# Side-chain requirements of a minibinder for a Pseudomonas DUF1652 protein

The starting design is an 87-residue minibinder that lays its second strand along a strand of its target, a DUF1652 domain-containing protein from Pseudomonas. All structures and outcomes described here are computed, and none comes from an experiment.

Target sequence: MIACTLSNLELRGIIESAFLPLRCHCTVLEDLMTVEVIDPATEHVELFASNIALDSLDNSHALCALIRDLQAELAKARHYPHALAS

Starting design: MSEEELLKAIQRAFKFILKEGPPERKEMAKLFESYGLELKIYEKGKKGYIVIIRPGTGMTAEELREALLEILEEAIKLAKKKKKKKQ

Modelled complex:
């Protein structure tokens, strides 16, 4: 259902939902996105991703690939070894 | 400095470093590691690079952003020194 063009709000919503129950803070500045994945129990950052070009996320395959890559890096975090298994 | 201004400074610093070409990954990784951060730079097709950082110790978002600003100031100095040494 992802269209060829997504708004910034739609992109942020999809990405933020992909990391629940961890809190994901997405910030878009000057067409670049920063994603901070935070454990709400500790308020510690588990993953920080930056320099993400919004124009590279113009289709569902690109968005899914980004989410998959971030989830893989998150699975390496020592605090939540089962984050991607749920 | 506001949270948004801090993130903007961090983004601009990464953009500067990556625009000059990928830095020596060992040198950058050692700098970030000295602050307890694991750095990974992903090349995503033709759109450039994505920066991923995993803190090795507990840091709040504010602590991480402040540390990144300090680290990136040093990374910019290293990038500028390398350009001056090339003939």
């Amino acid at each position: 259902m992802i269209a060829c063009t997504l708004s910034n709000l739609e992109l942020r919503g999809i990405i933020e939902s992909a990391f629940l129950p961890l809190r994901c803070h997405c910030t878009v500045l000057e067409d670049l996105m920063t994603v901070e994945v935070i454990d709400p129990a500790t308020e510690h950052v588990e993953l920080f991703a930056s320099n993400i070009a919004l124009d590279s996320l113009d289709n569902s395959h690109a968005l899914c690939a980004l989410i998959r890559d971030l989830q893989a890096e998150l699975a390496k975090a020592r605090h939540y070894p089962h984050a991607l298994a749920s | 400095m506001s949270e948004e201004e801090l993130l903007k400074a961090i983004q601009r610093a990464f953009k500067f470093i990556l625009k000059e070409g990928p830095p020596e990954r060992k040198e950058m990784a050692k700098l970030f590691e000295s602050y307890g951060l694991e750095l990974k730079i992903y090349e995503k097709g033709k759109k450039g690079y994505i920066v991923i950082i995993r803190p090795g110790t507990g840091m709040t978002a504010e602590e991480l952003r402040e540390a990144l600003l300090e680290i990136l100031e040093e990374a910019i100095k290293l990038a500028k020194k390398k350009k001056k040494k090339k003939q």

Binder Val51, Ile53 and Met59 form backbone hydrogen bonds with target Ser50, Phe48 and Val45, respectively. On one side of this pairing, the binder's first and third helices cover the target's sheet around Thr27, Leu29 and Phe48. On the other, the binder's strands meet a target helix bearing Asp69, Leu70 and Glu73. Each variant is built on, and compared with, the best design so far, called the reference.

## The first helix and the paired strand

The variant combining p.Leu7Phe and p.Lys15Glu scores about level with the reference, here the starting design. Phe7 keeps the leucine's contacts with target Thr27 and Phe48 and also reaches target Thr34, while binder position 15 only grazes the target with either charge. The sheet appears to accommodate a larger hydrophobic group without rewarding it.

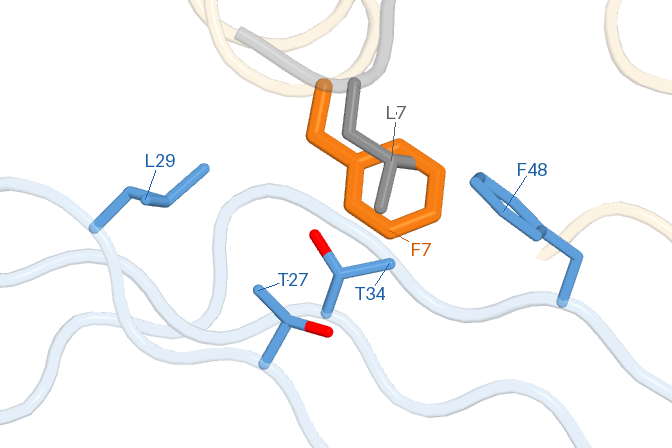
Substitution p.Leu7Phe beside target Thr27, Leu29, Thr34 and Phe48, with the old side chain in gray, the new one in orange and target residues in blue. Dashes in these pictures mark polar contacts in a single prediction; the text counts only contacts that most of the models share.

With p.Gln11Phe and p.Val51Asp, the binder is far less likely to bind, by the model. Gln11 hydrogen-bonds to target Thr34 and the backbone of target Leu32, whereas phenylalanine offers only nonpolar contact. Asp51 keeps the strand pairing and adds a hydrogen bond to target Asn51, but brings a charge that is costly to shield from water. Either substitution could be responsible, and neither is kept.

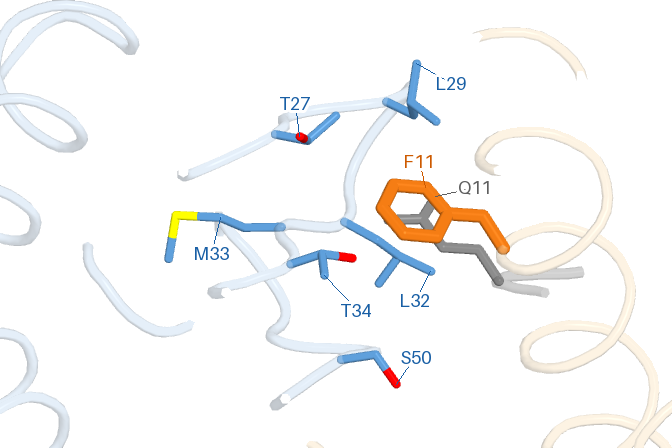
Substitution p.Gln11Phe among target Thr27, Leu29, Leu32 and Thr34.

Introducing p.Tyr49Phe and p.Ile53Val makes no appreciable difference. Both binder positions retain their backbone hydrogen bonds, to target Asn51 and Phe48 respectively, and the shorter Val53 still rests against the Phe48 ring. The lost hydroxyl and methyl groups seem dispensable.

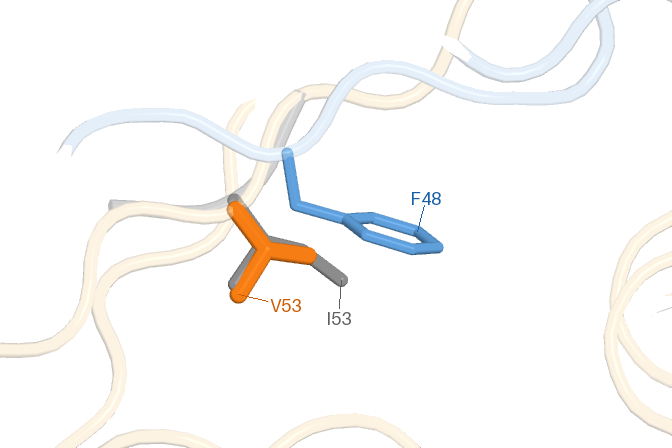
Substitution p.Ile53Val next to target Phe48.

The pair p.Tyr49His and p.Met59Tyr also scores on a par with the reference. His49 still bonds to target Asn51, and Tyr59 to target Val45, through the binder's main chain. Such bonds depend little on side-chain identity, which probably explains the tolerance.

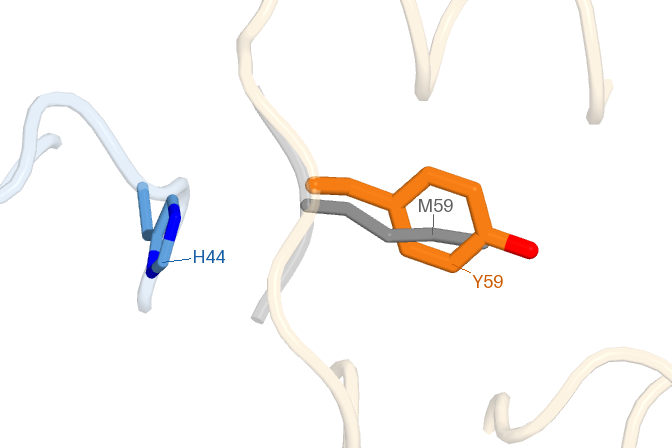
Substitution p.Met59Tyr near target His44.

A variant carrying p.Gln11His and p.Arg54Met is about as likely to bind as the reference, by the model. His11 remains polar and preserves the hydrogen bond to target Thr34. Met54 stays against target Leu47 but gives up the arginine's salt bridge with target Glu73. It also removes a positive charge from beside target Lys76, so the electrostatic effects may offset each other.

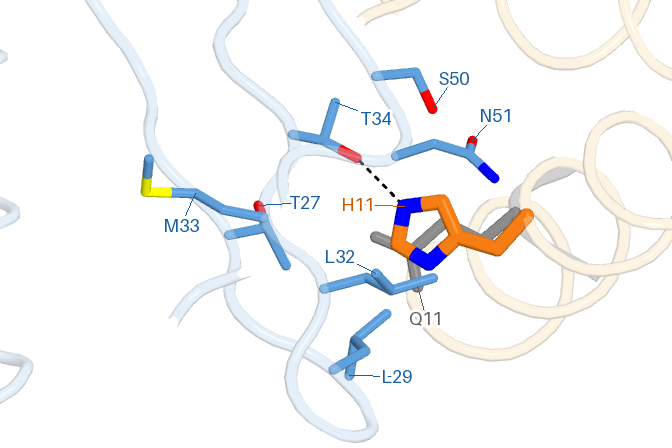
Substitution p.Gln11His near target Leu32, Thr34 and Asn51.

## The second strand against the target helix

Together, p.Ile50Met and p.Gly58Pro score above the reference. Ile50 touches target Ile52, and the longer, flexible methionine extends that hydrophobic contact to target Leu66. In the binder's loop, Pro58 settles against target His44, which glycine hardly reaches, and may also stiffen the backbone. Their contributions cannot be separated, and both enter the new reference.

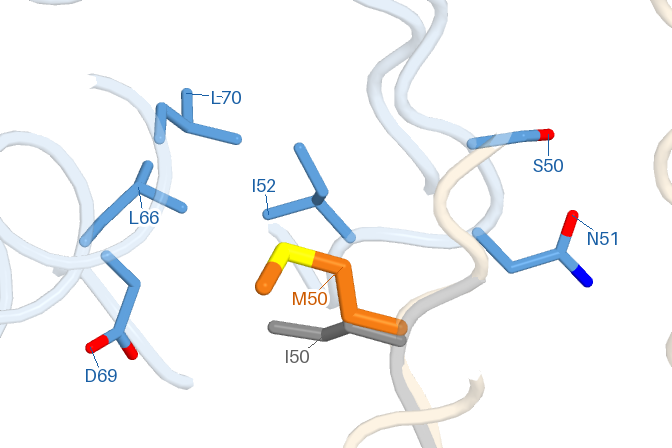
Substitution p.Ile50Met among target Ile52, Leu66, Asp69 and Leu70.

Adding p.Ile52Val and p.Leu68Ile makes the design more likely to bind, by the model. Binder residue 52, now in contact with target Ala49 and Glu73, exchanges Ala49 for target Leu47 on becoming valine. Ile68 meets target Phe48 as leucine does, and binder Phe14 gains contact with target Ser50. A smaller residue at 52 may let the surfaces fit more closely, although neither substitution is tested alone. Both are carried forward.

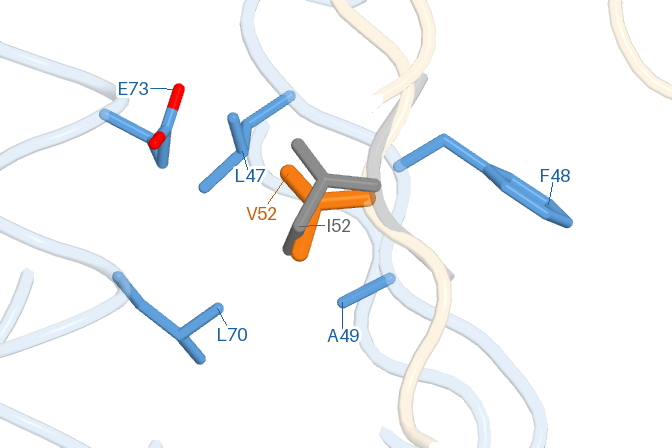
Substitution p.Ile52Val beside target Leu47, Ala49, Leu70 and Glu73.

The substitutions p.Lys40Thr and p.Val51Ala leave the prediction essentially unchanged. Thr40 replaces a salt bridge to target Glu73 with simple contact, while removing a likely repulsion from target Lys76. Ala51 maintains the backbone pairing with target Ser50, suggesting that the valine's branches add little.

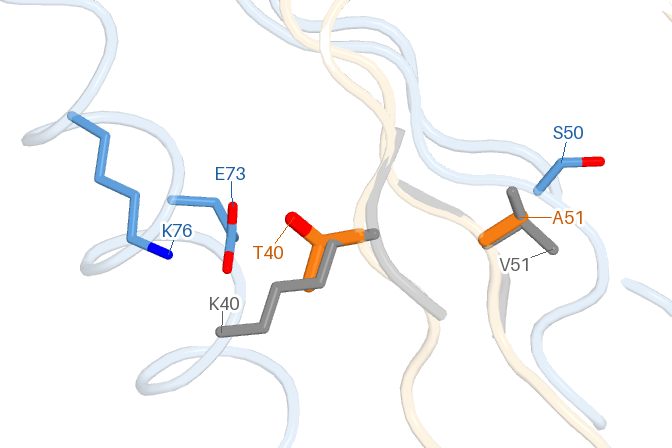
Substitutions p.Val51Ala and p.Lys40Thr with target Ser50, Glu73 and Lys76.

## The first strand and its surroundings

Neither gain nor loss follows from p.Gly45Lys with p.Tyr49His. Binder position 45 makes no lasting contact as glycine or lysine, and position 49 now only brushes the target around Asn51, whichever ring it carries. Both appear too peripheral to matter.

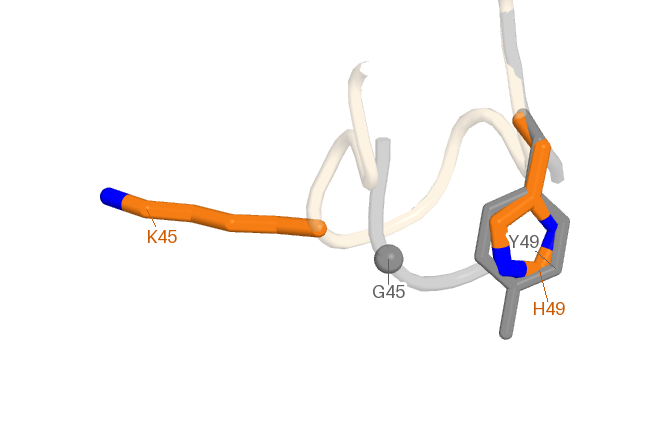
Substitutions p.Tyr49His and p.Gly45Lys, with no target residue near enough to be drawn.

The variant with p.Ser34Arg and p.Lys44Leu scores close to the reference. Position 34, in the binder's second helix, stays clear of the target. Leu44 abandons the lysine's salt bridge to target Asp69 and leans on target Ile52 and Ser56, apparently an even exchange of charge pairing for nonpolar contact.

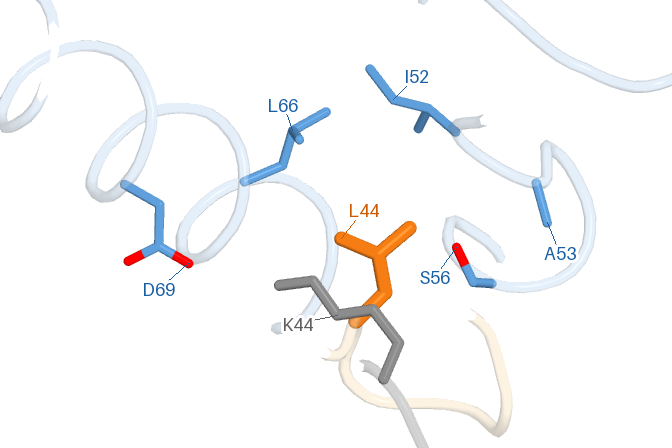
Substitution p.Lys44Leu near target Ile52, Ser56 and Asp69.

Combining p.Lys40Thr with p.Tyr49His again gives a comparable score. Thr40 touches target Glu73 without the salt bridge, and His49 remains at the fringe of target Ser50 and Asn51. This supports the inference that the charge of binder Lys40 brings little net benefit.

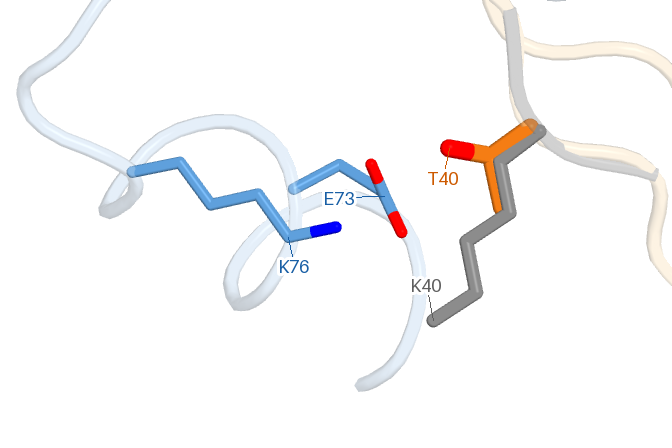
Substitution p.Lys40Thr beside target Glu73 and Lys76.

## Along the target's strand edge

With p.Gln11Asn and p.Pro55Val, the modelled likelihood of binding holds steady. The shorter Asn11 loses the hydrogen bonds to target Thr34 and Leu32, although it still touches Leu32 and keeps a backbone bond to target Asn51. Val55, which unlike proline has a backbone NH, pairs with target Glu46 and contacts target Val45. Extended strand pairing may compensate for the loss at the binder's helix.

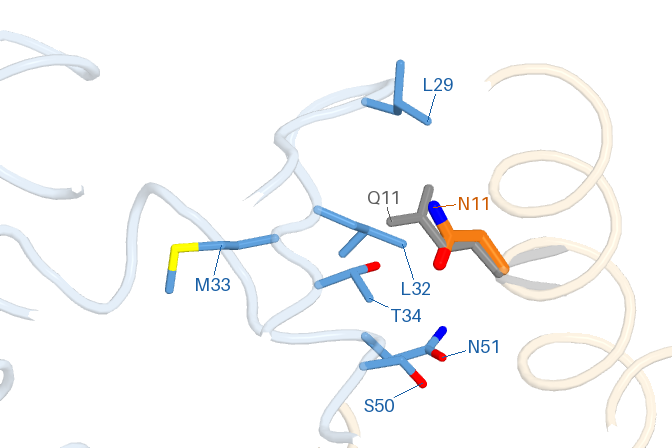
Substitution p.Gln11Asn near target Leu32, Thr34 and Asn51.

The pair p.Met50Ile and p.Val51Pro scores much as the reference does. Ile50 retains target Ile52 but loses the methionine's reach to target Leu66 and Leu70. Pro51 keeps a backbone bond with target Ser50 and presses against it, while binder Val52 picks up target Leu70. These new contacts may cover the loss, but the result cautions against crediting methionine alone for the earlier gain.

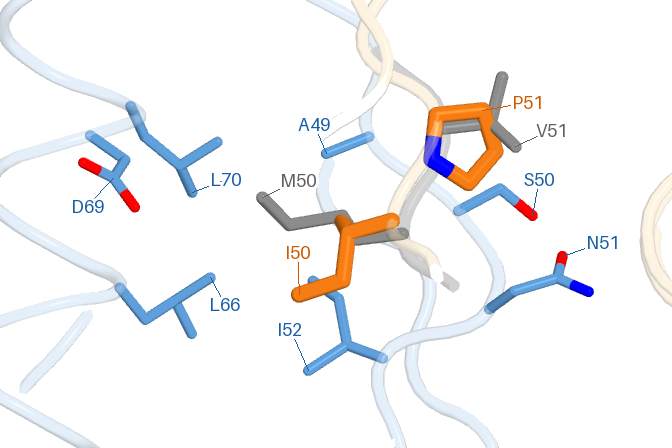
Substitutions p.Met50Ile and p.Val51Pro with target Ser50, Ile52, Leu66 and Leu70.

A variant bearing p.Tyr42Lys and p.Val52Trp scores below the reference and is set aside. Tyr42 lies against target Asp69 and Glu73 and hydrogen-bonds to the latter, whereas lysine, despite its complementary charge, holds neither. Trp52 spreads across target Ala49, Asp69, Leu70 and Glu73 but leaves Leu47, and binder Met50 loses target Leu70. Crowding by the indole, loss of the tyrosine, or both could account for the decline.

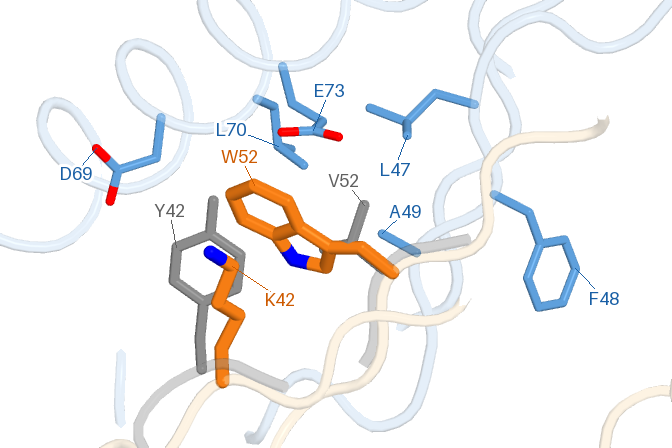
Substitutions p.Val52Trp and p.Tyr42Lys among target Leu47, Ala49, Asp69, Leu70 and Glu73.

## The binder's helices and the interface rim

The prediction hardly moves with p.Lys44Met and p.Ile68Asn. Like leucine, Met44 trades the salt bridge with target Asp69 for contact with target Ile52 and Ser56. Asn68 largely withdraws from target Phe48, and binder Ile10 loses that ring too. The contacts do not explain why this thinner hydrophobic cover is tolerated.

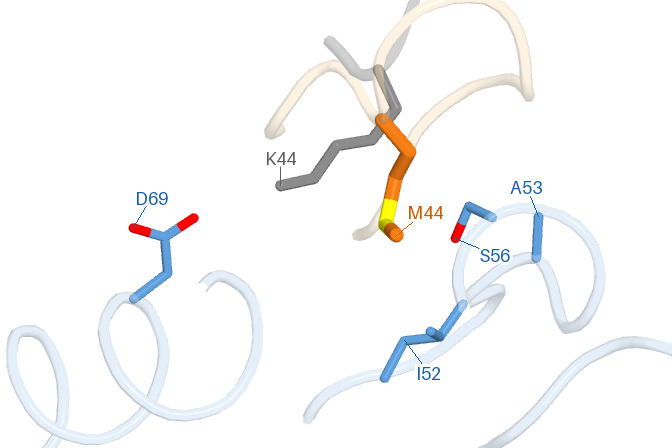
Substitution p.Lys44Met near target Ile52, Ser56 and Asp69.

Substituting p.Glu3Leu and p.Arg65Lys yields a design that is no more or less likely to bind, by the model. Leu3 forfeits a hydrogen bond to target His25 but removes a negative charge from near target Glu36. Lys65 preserves the salt bridge to that glutamate and touches target Phe48, so either basic residue appears adequate.

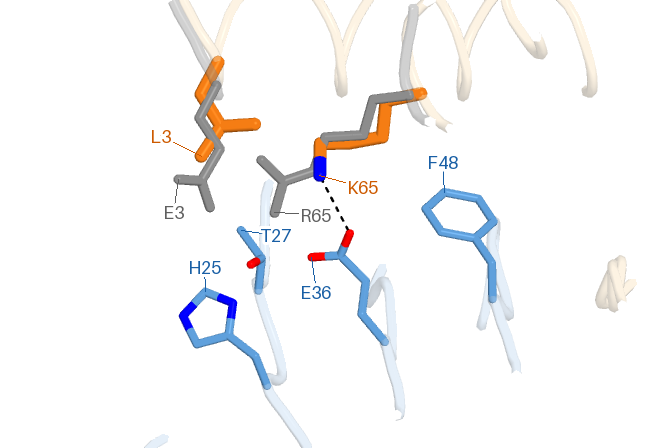
Substitutions p.Arg65Lys and p.Glu3Leu with target His25, Thr27, Glu36 and Phe48.

The variant with p.Lys40Asn and p.Tyr49Phe scores alongside the reference. Asn40 engages target Glu73 through a hydrogen bond in place of a salt bridge, and Phe49 stays as marginal as tyrosine. A neutral polar residue again seems sufficient at binder position 40.

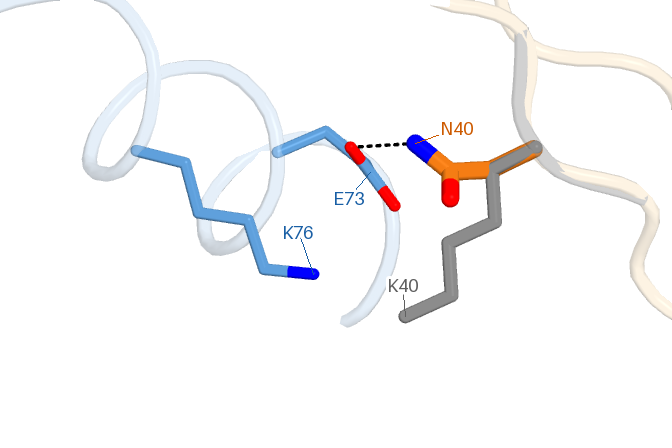
Substitution p.Lys40Asn beside target Glu73 and Lys76.

The combination of p.Phe14Leu and p.Pro55Gln scores far below the reference. Leu14 nearly loses the contact that phenylalanine makes with target Ser50. Gln55 gains a hydrogen bond to the backbone of target Val45, while binder Met50 parts from target Leu70. The same Ser50 and Leu70 contacts disappear without penalty in the variant containing Val55, so their loss hardly explains the drop. Altered packing within the binder is possible, but neither substitution can be singled out.

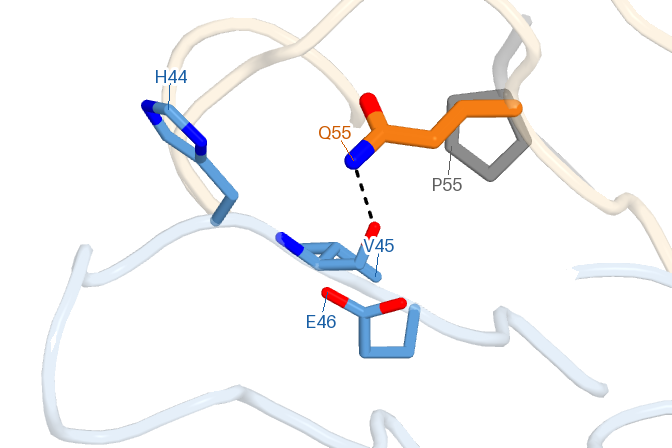
Substitution p.Pro55Gln near target His44, Val45 and Glu46.

## The resulting complex

The best design overall carries p.Ile50Met, p.Ile52Val, p.Gly58Pro and p.Leu68Ile. It scores above the starting design, and its interface is predicted with confidence.

Final design: MSEEELLKAIQRAFKFILKEGPPERKEMAKLFESYGLELKIYEKGKKGYMVVIRPGTPMTAEELREAILEILEEAIKLAKKKKKKKQ

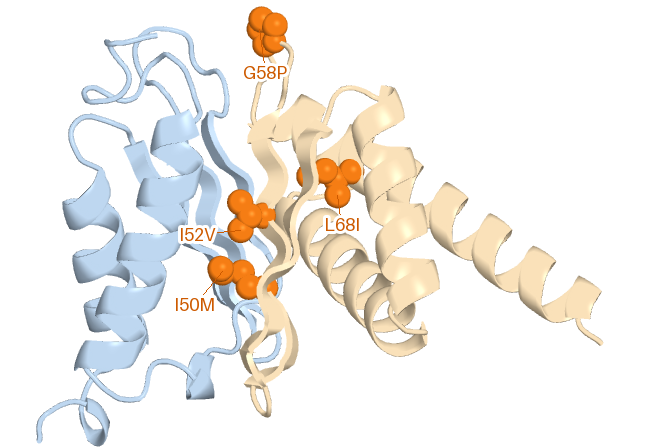
The whole final complex, with the target in pale blue, the binder in pale orange and side chains that differ from the start as orange spheres.

## What the target asks of a binder

The predictions favor backbone pairing with target Val45, Phe48 and Ser50, supplied by binder positions 59, 53 and 51, with hydrophobic residues on either side. Binder Leu7, Ile53 and Leu64 cover target Phe48, and modest nonpolar changes are tolerated at 7 and 53. Toward the target helix, the preferred design has methionine at 50 and a compact valine at 52, accompanied by proline at 58 against target His44 and isoleucine at 68. Each of these is supported only as part of a pair.

Binder position 11 appears to suit a polar residue, whether glutamine, histidine or asparagine, and position 51 a small nonpolar one. Phe14, facing target Ser50, and Tyr42, facing target Glu73, are prudent to retain. The salt bridges from binder positions 40, 44 and 54 appear replaceable, and positions 34, 45 and 49 are permissive.

The combinations to avoid, according to the model, are phenylalanine at 11 with aspartate at 51, leucine at 14 with glutamine at 55, and, less severely, lysine at 42 with tryptophan at 52.